Tuning a nanobody against a RelE family toxin

Our target was a RelE family toxin from a type II toxin-antitoxin system of Desulfonatronovibrionaceae.

Target sequence: MSLASWKIRFDRHAKKELLSLDRQGQADIWSYLLNRIAPAEDPRIYGDPLRKDLAGFWKYRVGSYRIIVEIRDQELVVLVVRVGNRKNVYGGH

The binder was a nanobody, numbered here sequentially along its chain, as is the target.

Starting sequence: DVQLQESGGGLVQAGGSLRLSCAASGSIKDFLSMGWWRQAPGKEREFVARIYLGGFTQLADSVKGRFTISIDSAENTLALQMNRLKPEDTAVYYCFAEDNSDYWGQGTQVTVSS

Predicted complex (target, then binder):
């Protein structure tokens, strides 16, 4: 039994987004979440907070992919709500 | 309400092989992860192998190179192929599944004799 460790959860939409990526992208995202985020004392240190209508959410960068999460301190859960290529997560500009 | 049922345990000589299966009542390809934990007498339950949504896998260091975890979508089962078994692998093996909740099977005994 290890000290504090964050549980990684995906909402239904994020699960579908993950499965739409190629195999390498899926592996990179899982490796990042499980090896960097889950064992962190504070998962916020690896991410950027989002603003406006996404206030309260955090973003991680994994190569060309972006992961948007909600961090639930009471449950020690990092809930993935979006995952995808940076253009797909924010829309094109 | 996911129900998990393990099978394939038994007695085997050191160096032998066994294949465990875990049947699930729900669609197993939709789970966030599935895996195997084991518990030997007098010890805490310990991680063995896990497979995540999309096929990413993790194995405990003690079983790397000897055990393989897989999903059979057609039969809706999780499998653990155990090769080159050692007496130290003797334990009750539990199937685990994760989605919004954690689900555990009842366990199957694996006994490796020298």
């Amino acid at each position: 039994m290890s000290l504090a460790s964050w549980k990684i959860r995906f909402d239904r939409h994020a699960k579908k987004e993950l499965l739409s990526l190629d195999r390498q992208g899926q592996a990179d995202i899982w490796s990042y979440l499980l090896n960097r985020i889950a064992p962190a004392e504070d998962p916020r240190i690896y991410g950027d907070p989002l603003r406006k209508d996404l206030a309260g959410f955090w973003k991680y960068r994994v190569g060309s992919y972006r992961i948007i999460v909600e961090i639930r301190d009471q449950e020690l859960v990092v809930l993935v709500v979006r995952v995808g290529n940076r253009k797909n997560v924010y829309g094109g500009h | 309400d996911v129900q998990l049922q393990e099978s394939g345990g038994g007695l085997v000589q050191a160096g032998g092989s066994l294949r465990l299966s875990c049947a699930a009542s729900g669609s197993i390809k939709d789970f966030l992860s599935m895996g195997w934990w084991r518990q030997a007498p007098g010890k805490e339950r310990e991680f063995v192998a896990r497979i995540y949504l999309g096929g990413f896998t993790q194995l405990a260091d003690s079983v790397k190179g000897r055990f393989t975890i897989s999903i059979d979508s057609a039969e809706n089962t999780l499998a653990l192929q155990m090769n080159r078994l050692k007496p130290e692998d003797t334990a009750v093996y539990y199937c685990f599944a994760e989605d919004n909740s954690d689900y555990w099977g009842q366990g199957t005994q694996v006994t490796v004799s020298s």

The site on the toxin comprised strand residues Lys7 to Phe10, together with the helical residues Lys15, Leu18, Leu19, Gln26, Ala27, Trp30, Ser31 and Leu34. Every structure and outcome here was predicted by computer, and nothing was measured. A script chose swaps in the nanobody, and each mutant was compared with the parent sequence, meaning the best design up to that point.

Mutant 1. We began with p.Leu53Tyr/p.Asp102Gln. In CDR2, Leu53 had packed against the toxin's Lys15 and Leu19, with a backbone hydrogen bond to Trp30; in CDR3, Asp102 had formed a salt bridge with Lys7. When these swaps were introduced, predicted binding weakened greatly. Tyr53 kept leucine's contacts, while Gln102 held none steadily. Either the bulky ring or the lost charge could have been responsible.

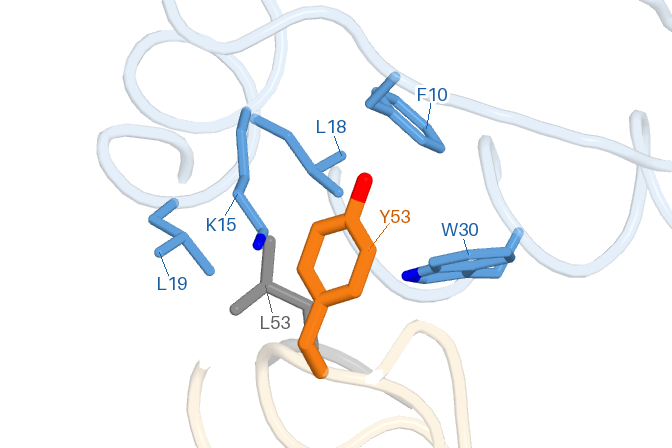
The p.Leu53Tyr swap near target Lys15, Leu19 and Trp30, with the old side chain gray, the new one orange and target residues blue. Throughout, dashed lines are the polar contacts of just the one model drawn; a bond that most other predictions lack is treated as absent in the text.

Mutant 2. Next came p.Asp102Ser, at the partner of the toxin's Lys7. Afterwards, computed affinity was about the same, and the parent stayed. The salt bridge disappeared, while the binder's Leu32 gained contact with target Arg9. The bridge thus seemed dispensable, casting suspicion on Tyr53 in the previous mutant.

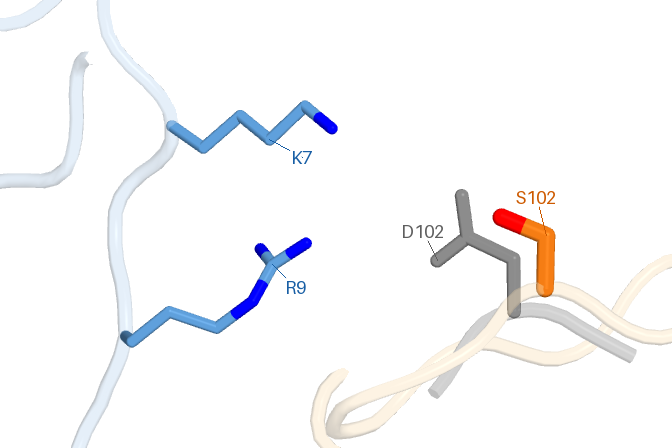
The p.Asp102Ser swap beside target Lys7 and Arg9.

Mutant 3. The pair p.Gln58Asn/p.Asp102Leu changed a CDR2 glutamine that grazed the toxin's Leu34, plus that same bridging aspartate. With these in place, the binder was expected to bind far worse. No reliable pose emerged. Leucine may have been ill-suited beside charged target residues, but the shorter side chain at 58 could also have mattered.

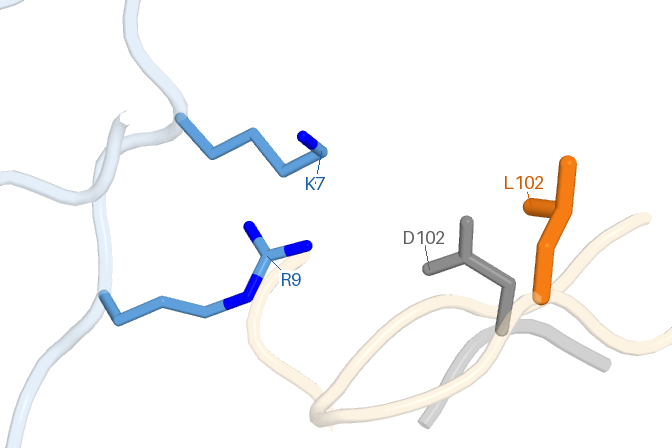
The p.Asp102Leu swap beside target Lys7 and Arg9.

Mutant 4. With p.Gln58Arg, only the glutamine at the edge of target Leu34 changed. The predicted verdict was beneficial, and this became the parent sequence. Arg58 packed against Leu34, probably because its long aliphatic stem reached a surface that glutamine had only brushed.

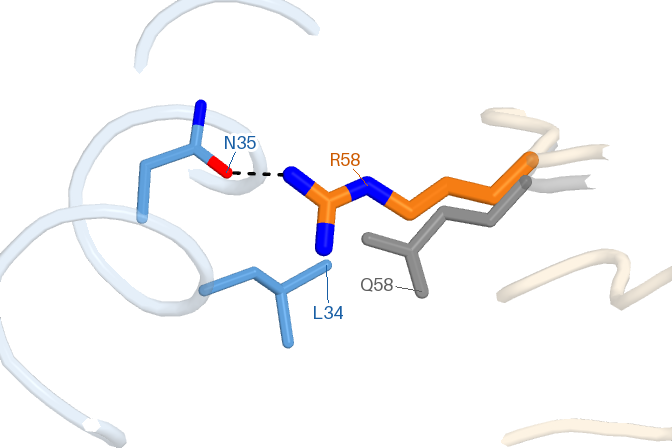
The p.Gln58Arg swap near target Leu34 and Asn35.

Mutant 5. In p.Leu32Met/p.Gly54Tyr, the CDR1 leucine had rested on the toxin's Phe10 and Trp30, and the CDR2 glycine had skimmed Leu19 and Gln26. When both were replaced, modelled binding fell sharply. The nanobody could not be placed with confidence. A ring may not have fitted in glycine's space, although methionine was never tested separately.

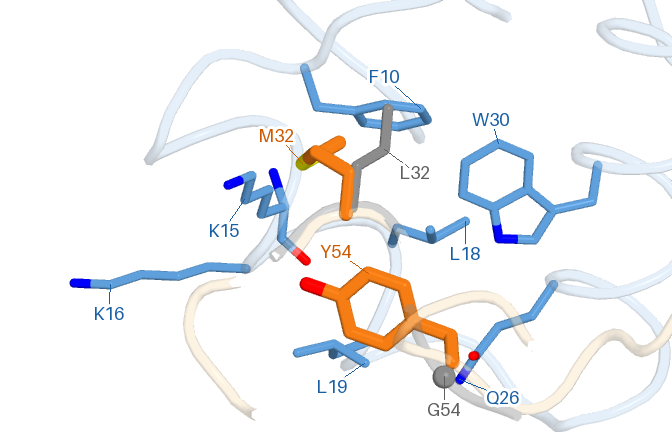
The p.Leu32Met/p.Gly54Tyr mutant laid onto the parent's pose, near target Phe10, Leu19, Gln26 and Trp30.

Mutant 6. Then came p.Leu32Val/p.Phe56Tyr. Leu32 had lain against target Phe10 and Trp30, and Phe56 in CDR2 against Ala27, Trp30, Ser31 and Leu34. After these swaps, predicted affinity was higher, and both were carried forward. Val32 lightly touched Ile8, Phe10, Lys15 and Trp30, Tyr56 kept the ring's partners except Ser31, and the binder's Leu53 now reached Leu18. The hydrophobic patch may have settled more snugly, though neither swap could be credited alone.

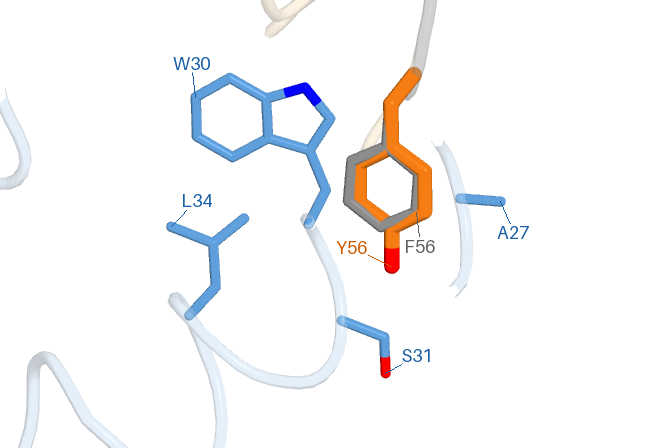
The p.Phe56Tyr swap against target Ala27, Trp30, Ser31 and Leu34.

Mutant 7. The swap p.Asn100Glu concerned a CDR3 residue whose backbone had hydrogen-bonded to the toxin's Arg9. The binder was predicted to bind about as well as before, so the parent remained. Glu100 made only glancing contact with Arg9. A nearby opposite charge had not sufficed to make a salt bridge.

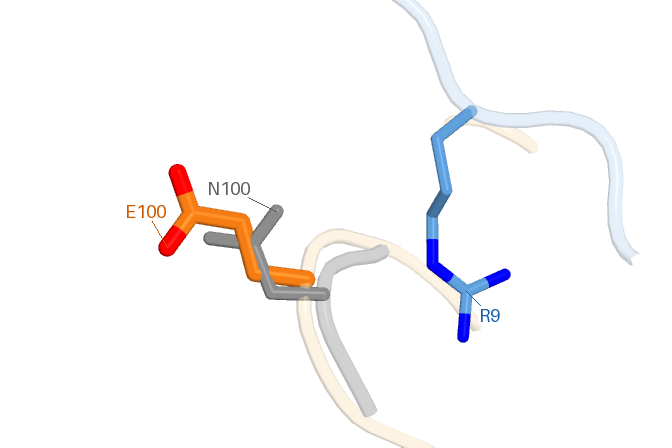
The p.Asn100Glu swap beside target Arg9.

Mutant 8. With p.Lys29Val we came to a CDR1 lysine that had no lasting target contact. The computed verdict was inconsequential, and the swap was not kept. Valine made no lasting contact either, presumably because this position lay outside the interface.

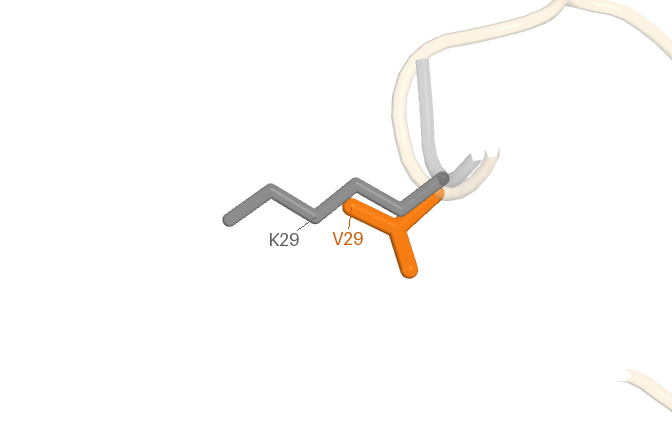
The p.Lys29Val swap, with no target residue close enough to be drawn.

Mutant 9. The swap p.Leu53Glu replaced the leucine nestled among the toxin's Lys15, Leu18 and Leu19, its backbone bonded to Trp30. When it was introduced, predicted binding weakened drastically. No dependable pose remained. Despite the neighbouring lysine, this spot appeared to favor nonpolar packing, and burying a carboxylate there was probably costly.

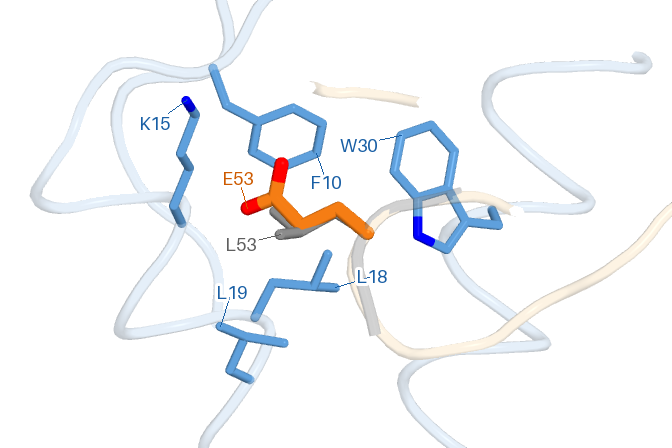
The p.Leu53Glu mutant laid onto the parent's pose, among target Lys15, Leu18, Leu19 and Trp30.

Mutant 10. In p.Leu53Glu/p.Gly54Asp, that swap was joined by one at the glycine bordering target Leu19 and Gln26. Afterwards, computed affinity was far lower. The pose was again uncertain. Glu53 alone had done as much, so we learned little about Asp54 except that it offered no rescue.

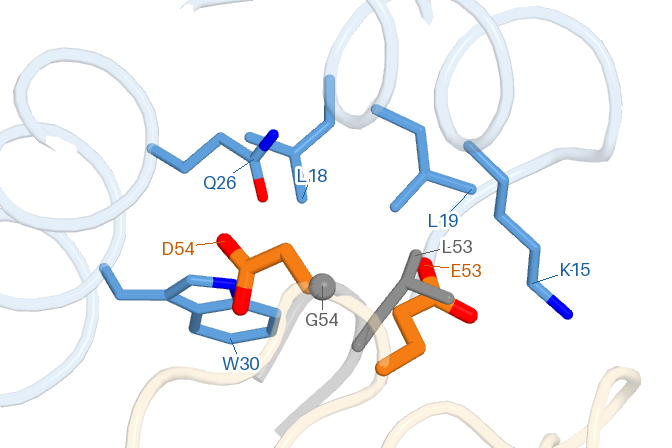
The p.Leu53Glu/p.Gly54Asp mutant laid onto the parent's pose, near target Leu18, Leu19, Gln26 and Trp30.

Mutant 11. Next, p.Tyr52Asn changed a CDR2 ring that had leaned on the toxin's Trp30 and Leu34. With asparagine in place, the binder was expected to bind much worse. It found no convincing pose. A small polar amide likely could not cover those hydrophobic side chains as tyrosine had.

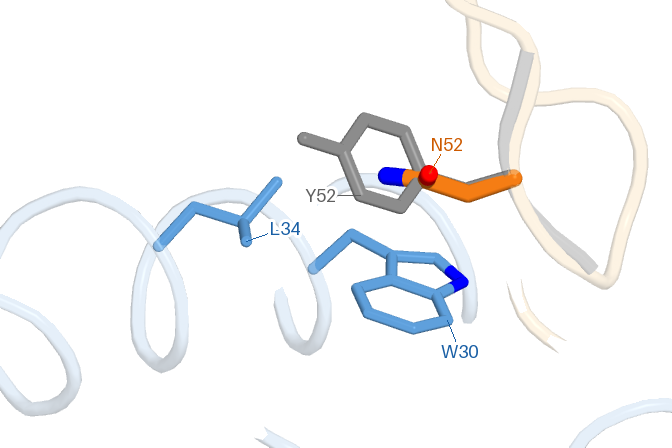
The p.Tyr52Asn mutant laid onto the parent's pose, beside target Trp30 and Leu34.

Mutant 12. The pair p.Glu98Ile/p.Asp99Val lay in CDR3. Glu98 had formed a salt bridge with target Arg9, and Asp99 one with Lys15, plus a backbone hydrogen bond to Arg9. The predicted verdict was strongly detrimental. Ile98 packed against Arg9, Val99 scarcely met Lys15, and the binder's Asp102 lost its bridge to Lys7. Nonpolar contact apparently could not replace charge pairing on this basic surface.

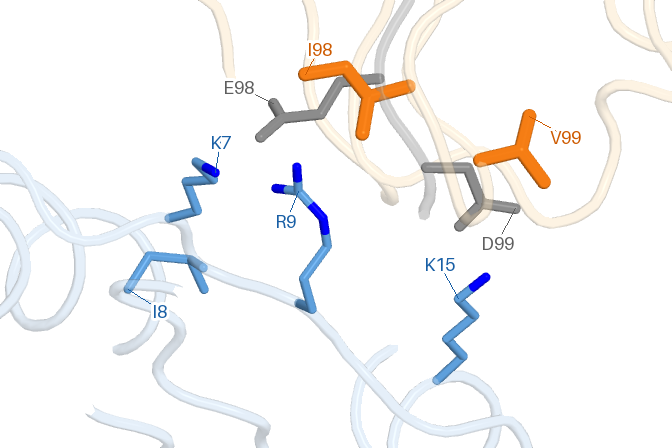
The p.Glu98Ile/p.Asp99Val swaps near target Lys7, Arg9 and Lys15.

Mutant 13. In p.Tyr52Glu/p.Tyr56Asp, both rings had covered the toxin's Trp30 and Leu34, with Tyr56 also on Ala27. When they were exchanged, modelled binding weakened severely. No trustworthy pose was found. Two carboxylates presumably suited this greasy helix face poorly, though their separate effects were unknown.

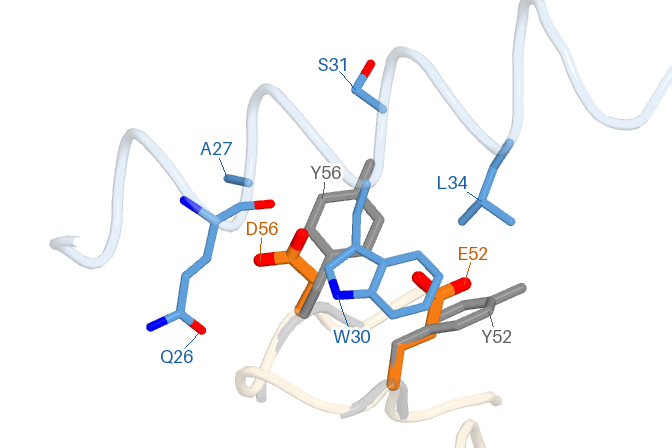
The p.Tyr52Glu/p.Tyr56Asp mutant laid onto the parent's pose, near target Ala27, Trp30 and Leu34.

Mutant 14. Then came p.Val32Leu/p.Asp102Glu. Val32 had brushed target Ile8, Phe10, Lys15 and Trp30, and Asp102 had paired with Lys7. After these swaps, predicted affinity was essentially unchanged, and the parent stood. Glu102 preserved the bridge and Leu32 packed against Arg9, Phe10 and Trp30, but the binder's Leu53 lost Leu18. Gains and losses may have cancelled.

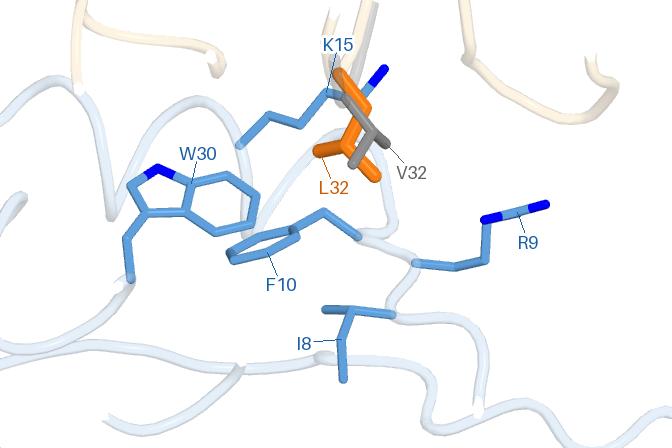
The p.Val32Leu swap near target Arg9, Phe10 and Trp30.

Mutant 15. The pair p.Met34Val/p.Glu98Asp changed a CDR1 methionine with no steady target contact and the glutamate paired with the toxin's Arg9. With both in place, the binder was predicted to bind better, giving us a new parent sequence. Asp98 kept the salt bridge, and Val34 stayed off the target. These contacts did not explain the gain, which could have come from either swap.

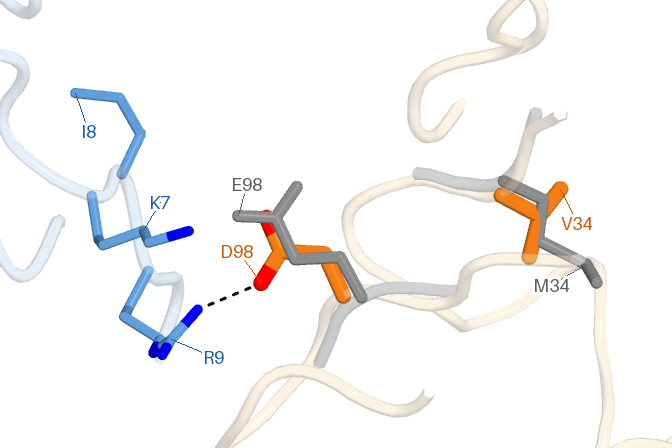
The p.Met34Val/p.Glu98Asp swaps, with target Lys7, Ile8 and Arg9.

Mutant 16. The swap p.Asp99Gln replaced the aspartate that had bridged to target Lys15 and bonded through its backbone to Arg9. The computed verdict was detrimental. Gln99 retained the backbone bond but lost the salt bridge, suggesting that the negative charge itself had contributed.

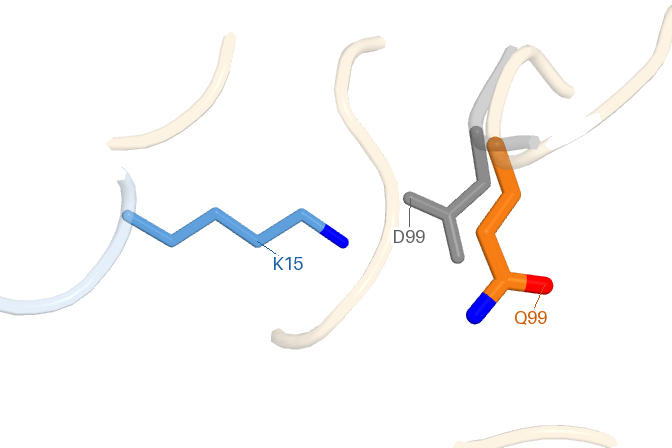
The p.Asp99Gln swap beside target Lys15.

Mutant 17. In p.Leu53Val/p.Tyr56Phe, the leucine had packed against the toxin's Lys15, Leu18 and Leu19, and the tyrosine against Ala27, Trp30 and Leu34. When both were swapped, predicted binding dropped steeply. Phe56 kept the same partners; Val53 kept the backbone bond to Trp30 but no longer reached Leu18. Valine was perhaps too short, although the missing hydroxyl at 56 could have contributed.

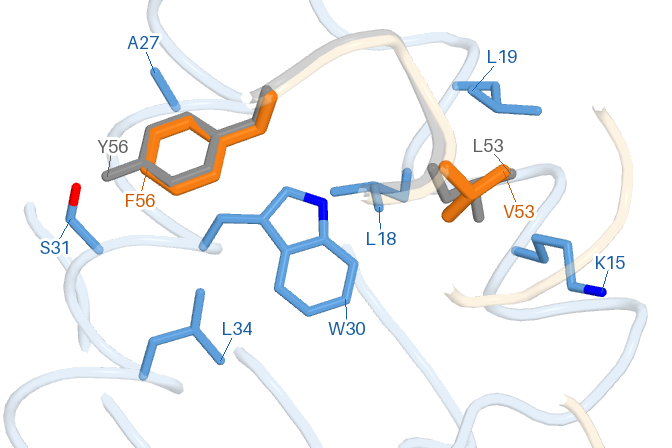
The p.Leu53Val/p.Tyr56Phe swaps near target Leu18, Leu19, Trp30 and Leu34.

Mutant 18. With p.Val32Leu/p.Ser101Gly, the valine had by now rested on target Phe10, and the CDR3 serine had grazed Arg9. Afterwards, computed affinity was much lower. Leu32 packed against Arg9 and Phe10, and Gly101 still grazed Arg9, so the contacts gave no clear reason. Since Leu32 had been tolerated in mutant 14, glycine may have loosened the loop, but the parent had changed in between.

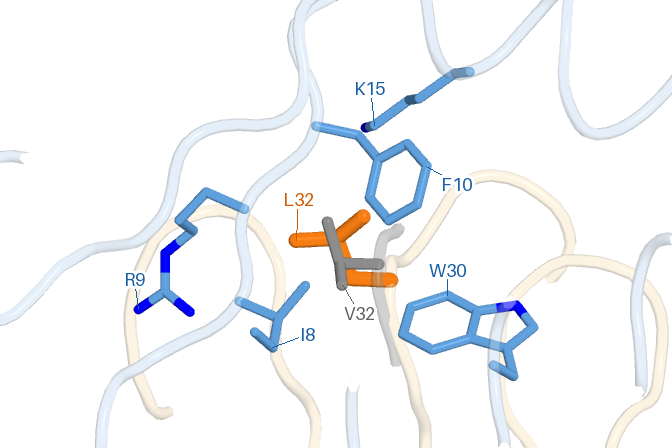
The p.Val32Leu swap among target Ile8, Arg9, Phe10, Lys15 and Trp30.

The best design overall was mutant 15, carrying p.Leu32Val/p.Met34Val/p.Phe56Tyr/p.Gln58Arg/p.Glu98Asp. It had a confidently modelled interface and was predicted to bind far better than the starting nanobody.

Final sequence: DVQLQESGGGLVQAGGSLRLSCAASGSIKDFVSVGWWRQAPGKEREFVARIYLGGYTRLADSVKGRFTISIDSAENTLALQMNRLKPEDTAVYYCFADDNSDYWGQGTQVTVSS

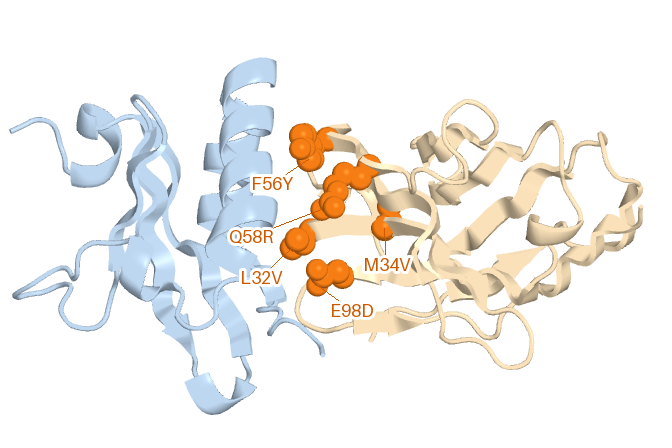
The whole final complex, with the target pale blue, the binder pale orange and side chains that differ from the start as orange spheres.

So what did this toxin want from a binder? On its hydrophobic helical surface, the predictions favored aromatic rings at binder positions 52 and 56 over Trp30 and Leu34, leucine at 53 reaching Leu18 and Leu19, and a long arginine at 58 against Leu34. A modest aliphatic residue at 32 suited target Phe10. On the basic surface, they favored acids at binder positions 98 and 99, paired with Arg9 and Lys15; the acid at 102 appeared optional.

The predictions argued against making binder positions 52 or 53 polar, and against removing the charge at 99. Less certainly, because those swaps came in pairs, they discouraged resizing Leu53, enlarging Gly54, putting an acid at 56, placing glycine at 101, or trading the CDR3 acids for hydrophobic side chains.